# Interface review of a minibinder against chorismate mutase

The target was a chorismate mutase from Alphaproteobacteria, an enzyme of the kind that converts chorismate to prephenate. The site combined a hydrophobic N-terminal helix, a helical surface rich in charged residues, and a loop near the C-terminus.

Target sequence: MRFPLFLVALAIAALSFTPAQAGETELSRLAGLLDQRLALGVEVARTKWNSGQPIQDVPREEAVIKATVTRAGELGIDPALARDIITAQIAASRVLQEGLHRDWKAAGQGRFADALDLGRDLRPKFDAMGRDLLAALKEAESVLKTDAGRSAMIQAGTEAMAGRPQAVRDTALAVFR

Starting design, a three-helix minibinder of 63 residues: MRLSPEDERRLAGAFRVFLRNNRIPPGISLAELLDQFLDWIRRSGGAPPNFEEAVEEARRAAQ

Co-folded model of the target and the binder:
């Protein structure tokens, strides 16, 4: 089997890797934040695995969308664009978390000892992410109104989410098609 | 253990994201780098158990 050699070769190539010094574009910054929000979804999935709470919480999803749209309007960002992006994010996070719970169930995963608290730990992180995401969206908004910009956004998002399941990437990025 | 071609691509992609998002100390050993990657995929990457097993196996091979 060549599996260990493949991963060793990948890691050796990475040690020779000069960190990409290509300037972060507004699209690559937005793409990174979109993936970081999905990473927070992994933490939520771990917490809900322990507590047994359902992954989907419709009233909370509606509140997040409303708050995002209201704040976008205050910042001069197209509220419809902000709504569509956060709606796609919520849907993609749900797909991600449901997939993780299926994998953990099949593997007989026990409780996570280091899971974060939803209210104390995760809520402030989601609040900060929401502010950062809207700031990045404001920088990217004009480019996203072009066909070339949307194509570039899909490419940047695909790279930022390269480790995610295809269904998660497709759900998160459909808004830019 | 053997990953599908799709899972290999996802794992390689996750590794590239890990490298982009984290500062890698100069002179880090391969085993130490893979240990940091394993910690990252457990929390931020949200990888399934077979990804964790694959990285663990590669880490042992690098020691």
């Amino acid at each position: 089997m060549r599996f260990p050699l493949f991963l060793v070769a990948l890691a050796i190539a990475a040690l020779s890797f000069t960190p990409a010094q290509a300037g972060e574009t507004e699209l690559s910054r937005l793409a990174g934040l979109l993936d970081q929000r999905l990473a927070l979804g992994v933490e939520v999935a771990r917490t809900k695995w322990n507590s047994g709470q359902p992954i989907q919480d419709v009233p909370r999803e509606e509140a997040v969308i409303k708050a995002t749209v209201t704040r976008a309007g205050e910042l001069g960002i197209d509220p419809a664009l902000a709504r569509d992006i956060i709606t796609a994010q919520i849907a993609a996070s749900r797909v991600l978390q449901e997939g993780l719970h299926r994998d953990w169930k099949a593997a007989g995963q026990g409780r996570f000892a280091d899971a974060l608290d939803l209210g104390r730990d995760l809520r402030p992180k989601f609040d900060a992410m929401g502010r950062d995401l809207l700031a990045a969206l404001k920088e990217a908004e004009s480019v996203l109104k072009t066909d070339a910009g949307r194509s570039a956004m899909i490419q940047a998002g695909t790279e930022a989410m390269a480790g995610r399941p295809q269904a998660v990437r497709d759900t998160a990025l459909a808004v830019f098609r | 253990m053997r990953l599908s071609p799709e899972d290999e691509r996802r794992l390689a992609g996750a590794f590239r994201v890990f490298l982009r998002n984290n500062r890698i100390p100069p002179g880090i050993s391969l085993a130490e780098l893979l240990d940091q990657f394993l910690d990252w995929i457990r929390r931020s990457g949200g990888a399934p158990p077979n990804f964790e097993e694959a990285v663990e196996e590669a880490r042992r091979a690098a020691q």

Every structure and binding outcome here came from computation, not from experiment.

In the starting model, binder Glu8, Phe15, Leu30 and Ala58 lay along the target's hydrophobic helix. Binder Arg10, Ser44 and Gly45 held the target loop around Gly163 and Arg164. Salt bridges joined binder Arg16 and Arg20 to target Glu159, and binder Arg43 to target Glu43 and Asp114.

## A58L

The swap A58L, in helix 3, caused a large decrease in predicted affinity. Binder Ala58 had rested against target Leu7, whereas the mutant could not be placed reliably on the target. The larger side chain may have fitted poorly in this background, but there were no dependable contacts to confirm that.

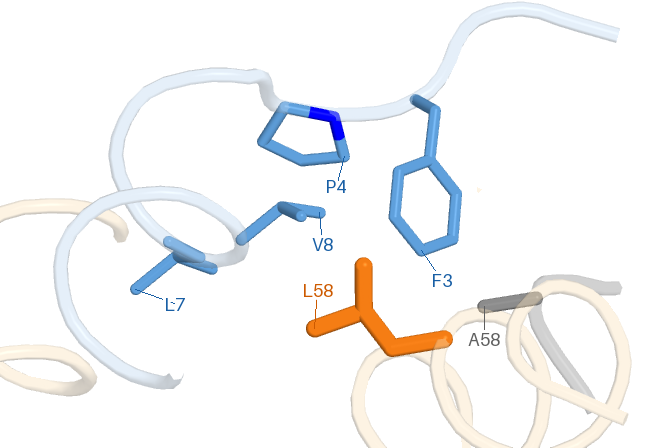
A58L is shown near target Phe3, Pro4, Leu7 and Val8, with the old side chain gray, the new one orange and target residues blue. Throughout, dashed lines are the polar contacts of just the one model drawn; the description keeps to bonds found in a majority of the models.

## G13Y

With G13Y in helix 1, predicted affinity decreased sharply. Binder Gly13 had just grazed target Ala162 and Gly163, and the mutant had no convincing binding mode. Glycine may have allowed a close approach that left no room for a ring.

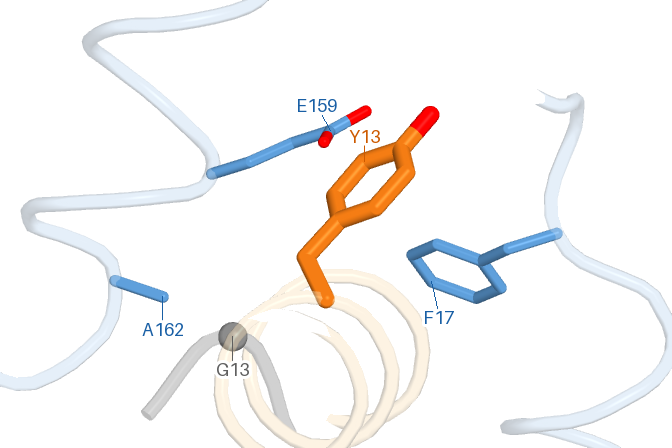
G13Y is shown with target Phe17, Glu159 and Ala162.

## G45Y

G45Y, at the end of helix 2, increased predicted affinity and became the running best. The glycine's backbone hydrogen bond to target Arg164 gave way to tyrosine packing against target Gly163 and Arg164, and binder Arg10 also settled against Gly163. A broad ring lying on this loop apparently outweighed the lost contacts with target Ala14, Asp103 and Ala107.

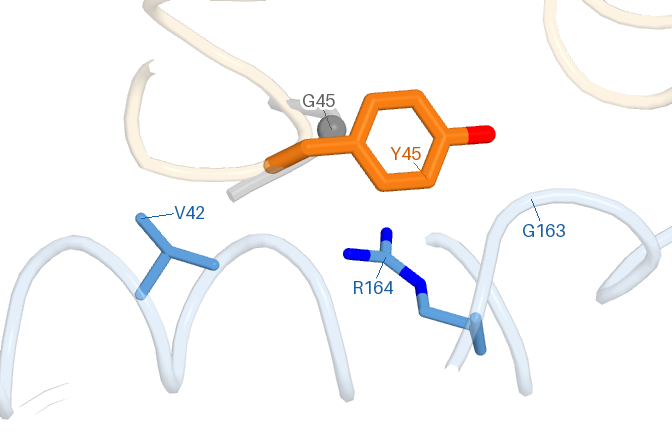
G45Y appears beside target Val42, Gly163 and Arg164.

## L3R/L11Y/Y45L

Predicted affinity decreased for the L3R/L11Y/Y45L mutant. Binder Arg3 found target Phe3, but Tyr11 only brushed target Phe6, where the leucine had packed. Binder Leu45 kept the contact with target Arg164, while both it and Arg10 stopped packing against Gly163. Poorer coverage of the loop may have outweighed several new contacts near the target's N-terminus, though no swap was isolated.

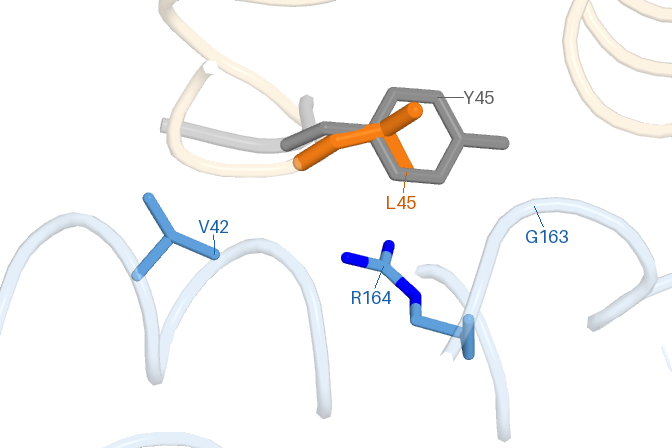
Y45L appears beside target Val42, Gly163 and Arg164.

## Y45R

On its own, Y45R produced a large decrease in predicted affinity. The arginine left the loop that tyrosine had covered and formed salt bridges with target Glu43 and Asp114, close to the like charge of target Arg46. Binder Val17 also lost its contact with target Ala160. The new ion pairs seemingly could not repay the lost packing and the likely repulsion.

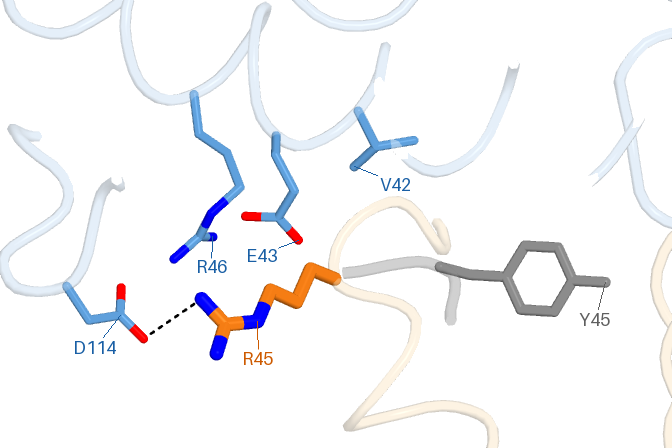
Y45R is shown with target Val42, Glu43, Arg46 and Asp114, the old binder overlaid on the new pose.

## N21R/S44K

The pair N21R/S44K increased predicted affinity, and both swaps joined Tyr45 in the running best. In helix 1, Asn21 had lacked a steady partner, whereas Arg21 made a salt bridge with target Asp35. In helix 2, Lys44 kept the serine's backbone hydrogen bond to target Arg164 and added packing against target Ala39. Binder Gly46 also gained a backbone hydrogen bond to target Trp104. Both longer side chains plausibly helped by reaching unused surface, but their shares could not be separated.

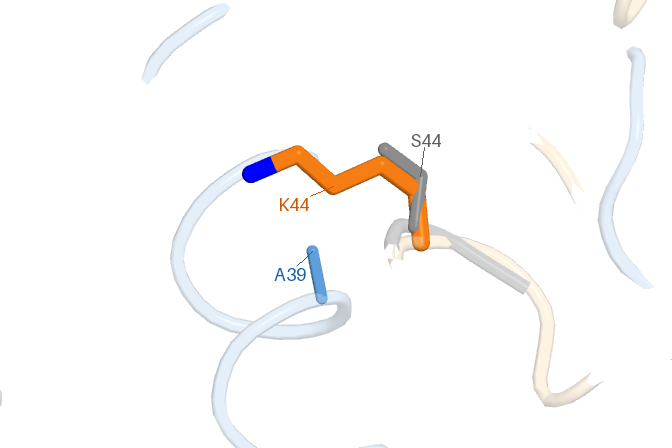
S44K is shown next to target Ala39.

## E53R/A58L

E53R/A58L, both in helix 3, left predicted affinity about the same and was not kept. Binder position 53 had no steady target contact with either charge. Leu58 reached target Phe6 as well as Leu7, while binder Arg43 lost its salt bridge to target Glu43, so gain and loss may have cancelled. The leucine was tolerated here, unlike in the starting design.

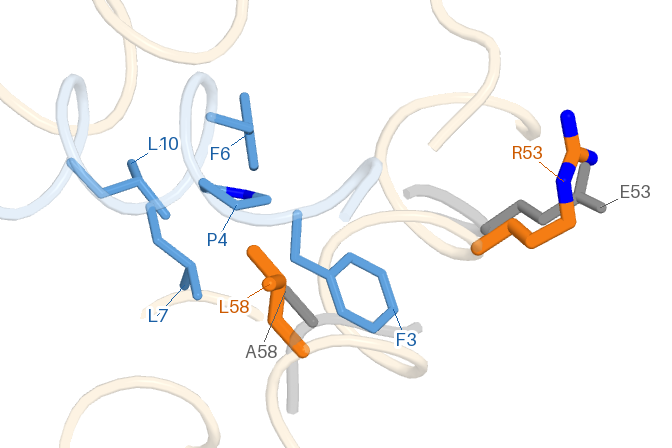
A58L and E53R are drawn with target Phe3, Pro4, Phe6, Leu7 and Leu10.

## L30V/A58D

Predicted affinity was essentially unchanged by L30V/A58D, and the running best stood. Shortening Leu30 in helix 2 removed its contact with target Ala11. Binder Asp58 lay against target Leu5, where the alanine had met Leu7. Tolerance of both a lost contact and a charge beside the hydrophobic helix suggested that these positions were peripheral in this background.

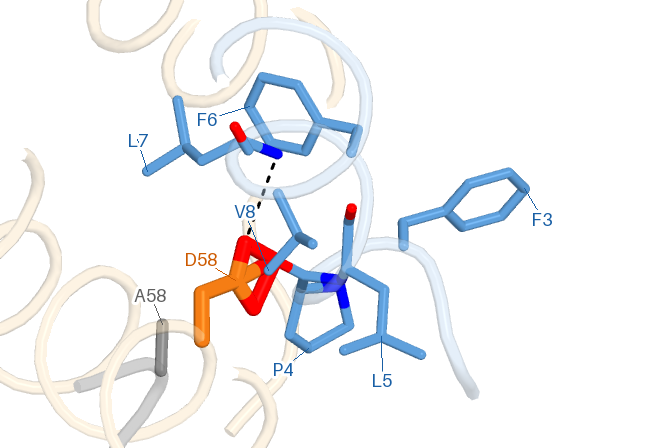
A58D is drawn with the target stretch from Phe3 to Val8.

## E6D/E8H/K44R

A steep decrease in predicted affinity followed E6D/E8H/K44R. In helix 1, the shorter Asp6 lost the glutamate's salt bridge to target Arg169, and His8 lost the packing against target Phe6. Binder Arg44 gained a salt bridge to target Asp35 but brought its charge near target Arg164, and binder Arg43 parted from target Glu43. Any of these costs could have contributed.

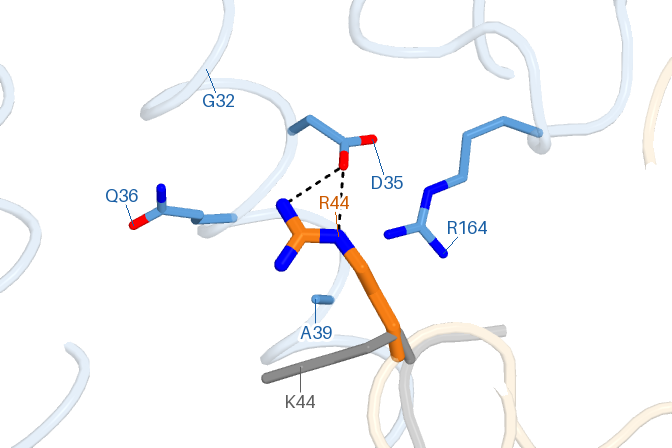
K44R is shown among target Gly32, Asp35, Gln36, Ala39 and Arg164.

## N50G/A58L/R59K

For N50G/A58L/R59K, predicted affinity increased, and all three swaps entered the running best. Neither binder position 50, in a loop, nor position 59, in helix 3, had a steady target contact before or after. Leu58 only skimmed target Leu7, against which the alanine had packed, and binder Pro49 gained contact with target Asp103. The contacts explained little, although glycine might have let the loop settle differently.

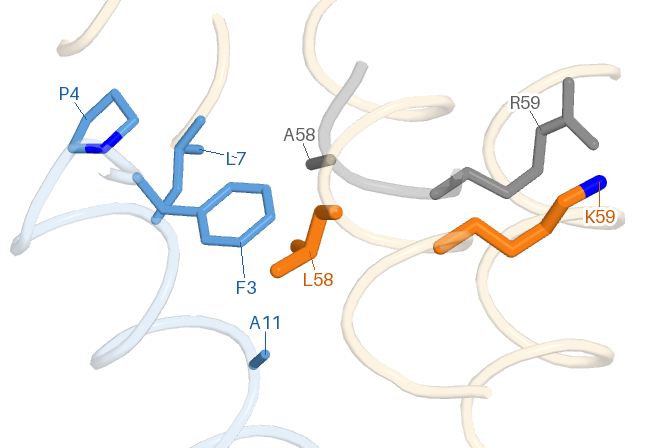
A58L and R59K appear with target Phe3, Pro4, Leu7 and Ala11.

## E6D/L11Y/G13M

The helix 1 mutant E6D/L11Y/G13M showed a large decrease in predicted affinity. Binder Leu11 had packed against target Leu7, while Glu6 and Gly13 had lightly touched the target around Gln166 and Gly163, respectively. No reliable complex emerged afterward. As with G13Y, crowding at position 13 was plausible, but the other two swaps had also appeared in poorer mutants.

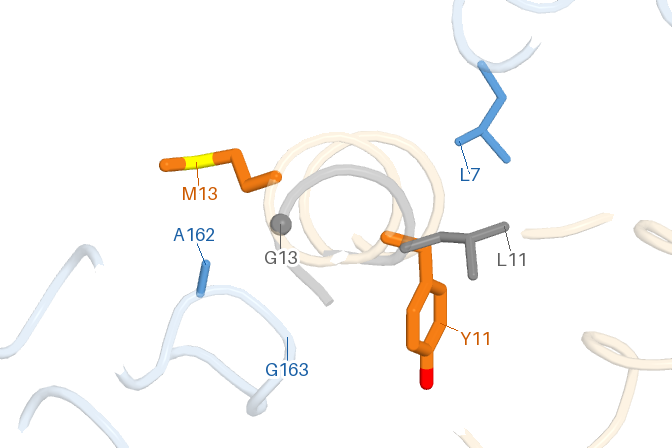
L11Y and G13M appear with target Leu7, Ala162 and Gly163.

## L11V/F15M/P49H

L11V/F15M/P49H decreased predicted affinity. In helix 1, Val11 met target Phe6 instead of Leu7, and Met15 reached only target Leu10, whereas phenylalanine had spanned Leu10 and Ala14. Binder His49 lost the proline's contact with target Asp103. Thinner coverage of the hydrophobic helix was one possible cause, and the altered loop another.

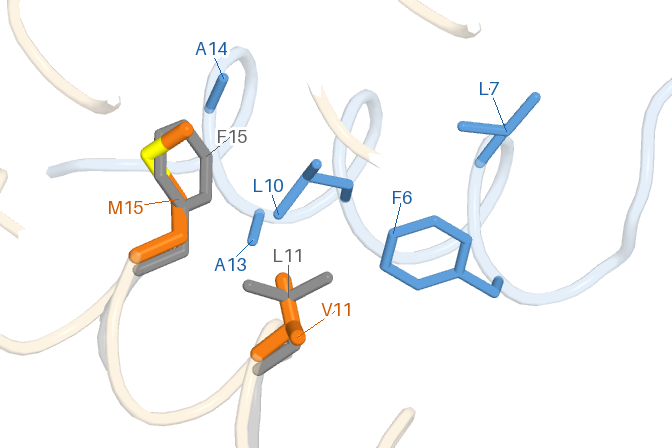
F15M and L11V are shown along target Phe6, Leu7, Leu10, Ala13 and Ala14.

## R20K/R21F

Predicted affinity decreased greatly with R20K/R21F in helix 1. Lys20 formed a salt bridge with target Glu159, which Arg20 had only grazed in the running best. Phe21, however, lost the pairing with target Asp35 and found no replacement, and binder Arg43 lost its bridges to target Glu43 and Asp114. One new ion pair probably could not offset that wider disruption.

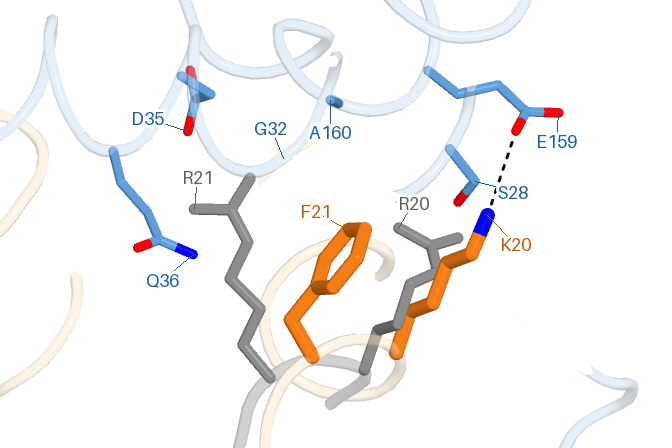
R21F and R20K are shown with target Ser28, Gly32, Asp35, Gln36, Glu159 and Ala160.

## R21Q/Y45Q/E57L

The combination R21Q/Y45Q/E57L brought a large decrease in predicted affinity. Neutral binder Gln21 could not keep the salt bridge to target Asp35. Gln45 made a backbone hydrogen bond to target Arg164 in place of the ring's packing, and binder Gly46 lost its bond to target Trp104. Leu57, in helix 3, gave up only a faint contact with target Met1, making the first two swaps the likelier causes.

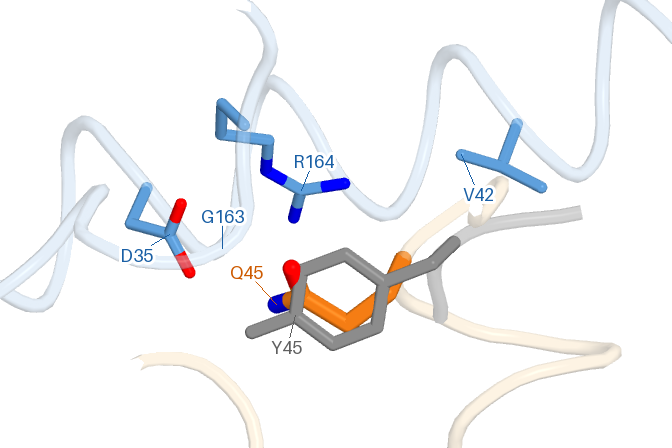
Y45Q is drawn beside target Asp35, Val42, Gly163 and Arg164.

## E8K/Y45N/L58I

With E8K/Y45N/L58I, predicted affinity decreased steeply. Binder Glu8 had lain against target Phe6, Tyr45 against target Gly163 and Arg164, and Leu58 lightly against target Leu7. The mutant's placement was too uncertain to yield contacts. Losing the ring fitted the earlier pattern, but the charge reversal or the β-branched isoleucine could also have mattered.

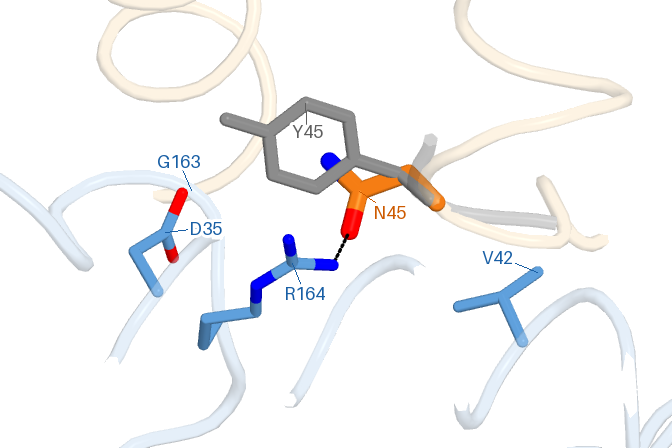
Y45N is drawn beside target Asp35, Val42, Gly163 and Arg164.

## V17I/Y45R

V17I/Y45R sharply decreased predicted affinity. Val17, in helix 1, had packed against target Ala160, and binder Tyr45 against the target loop, but the mutant had no dependable docking position. Because Y45R alone had been very costly, it was the likelier cause, and the effect of isoleucine remained unknown.

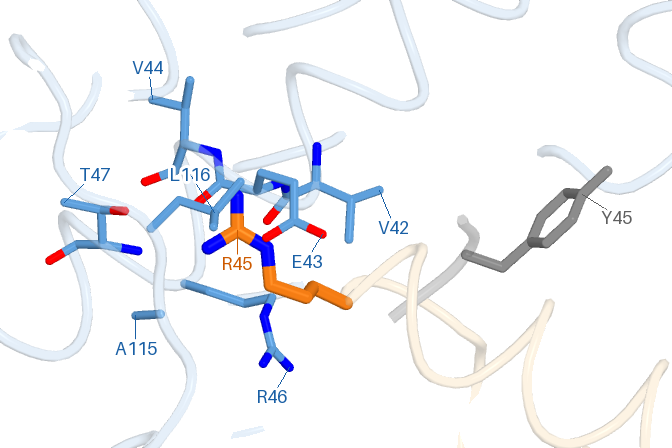
Y45R is shown with target Val42, Glu43, Arg46 and Leu116, the mutant overlaid on the earlier design's pose.

## F15E/R21Q/L33V

A large decrease in predicted affinity accompanied F15E/R21Q/L33V. The binder shifted, with Glu15 lying against target Phe6, Ala9 and Leu10 and hydrogen bonding to the Leu10 backbone. A carboxylate was probably ill suited to this nonpolar patch. Binder Gln21 and Arg43 lost the salt bridges to target Asp35 and Glu43, respectively, while position 33 in helix 2 stayed marginal. New contacts from binder Leu19 and Arg23 apparently did not compensate.

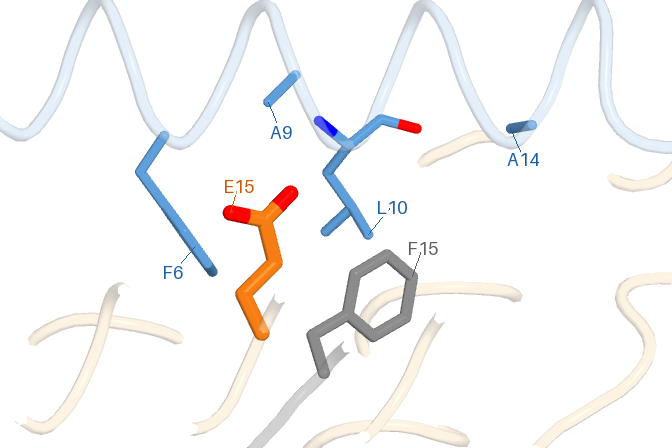
F15E appears with target Phe6, Ala9, Leu10 and Ala14.

## The design carrying N21R/S44K/G45Y/N50G/A58L/R59K

The overall best combined G45Y, N21R/S44K and N50G/A58L/R59K. It had a confidently modelled interface and a large increase in predicted affinity over the start.

Final sequence: MRLSPEDERRLAGAFRVFLRRNRIPPGISLAELLDQFLDWIRRKYGAPPGFEEAVEELKRAAQ

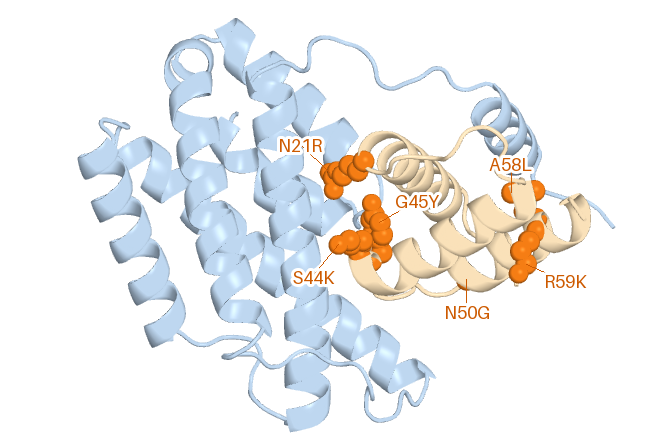
The whole final complex is shown with the target pale blue, the binder pale orange and the side chains that differ from the start as orange spheres.

## What the predictions favored

At the target's Gly163 and Arg164 loop, the predictions favored tyrosine at binder position 45, the only gain traced to a single swap. Binder Arg10 and the Lys44 backbone held the same loop, with Val17 against nearby target Ala160. Arginine at position 45 was costly, and leucine, glutamine and asparagine each appeared only in poorer combinations. Both mutants that put bulk in place of binder Gly13 lacked a reliable pose.

On the charged surface, the models favored long cationic side chains: binder Arg21 for target Asp35, and binder Arg43 for target Glu43 and Asp114. On the hydrophobic helix, they favored nonpolar cover from binder Leu11, Phe15, Leu19 and Ile24, with Glu8 retained against target Phe6. This evidence came from combined swaps or from contacts alone, and the response at binder position 58 varied with context.

The predictions argued against removing the rings at binder positions 15 and 45, enlarging Gly13, neutralizing Arg21, or adding salt bridges that brought further positive charge close to target Arg46 or Arg164.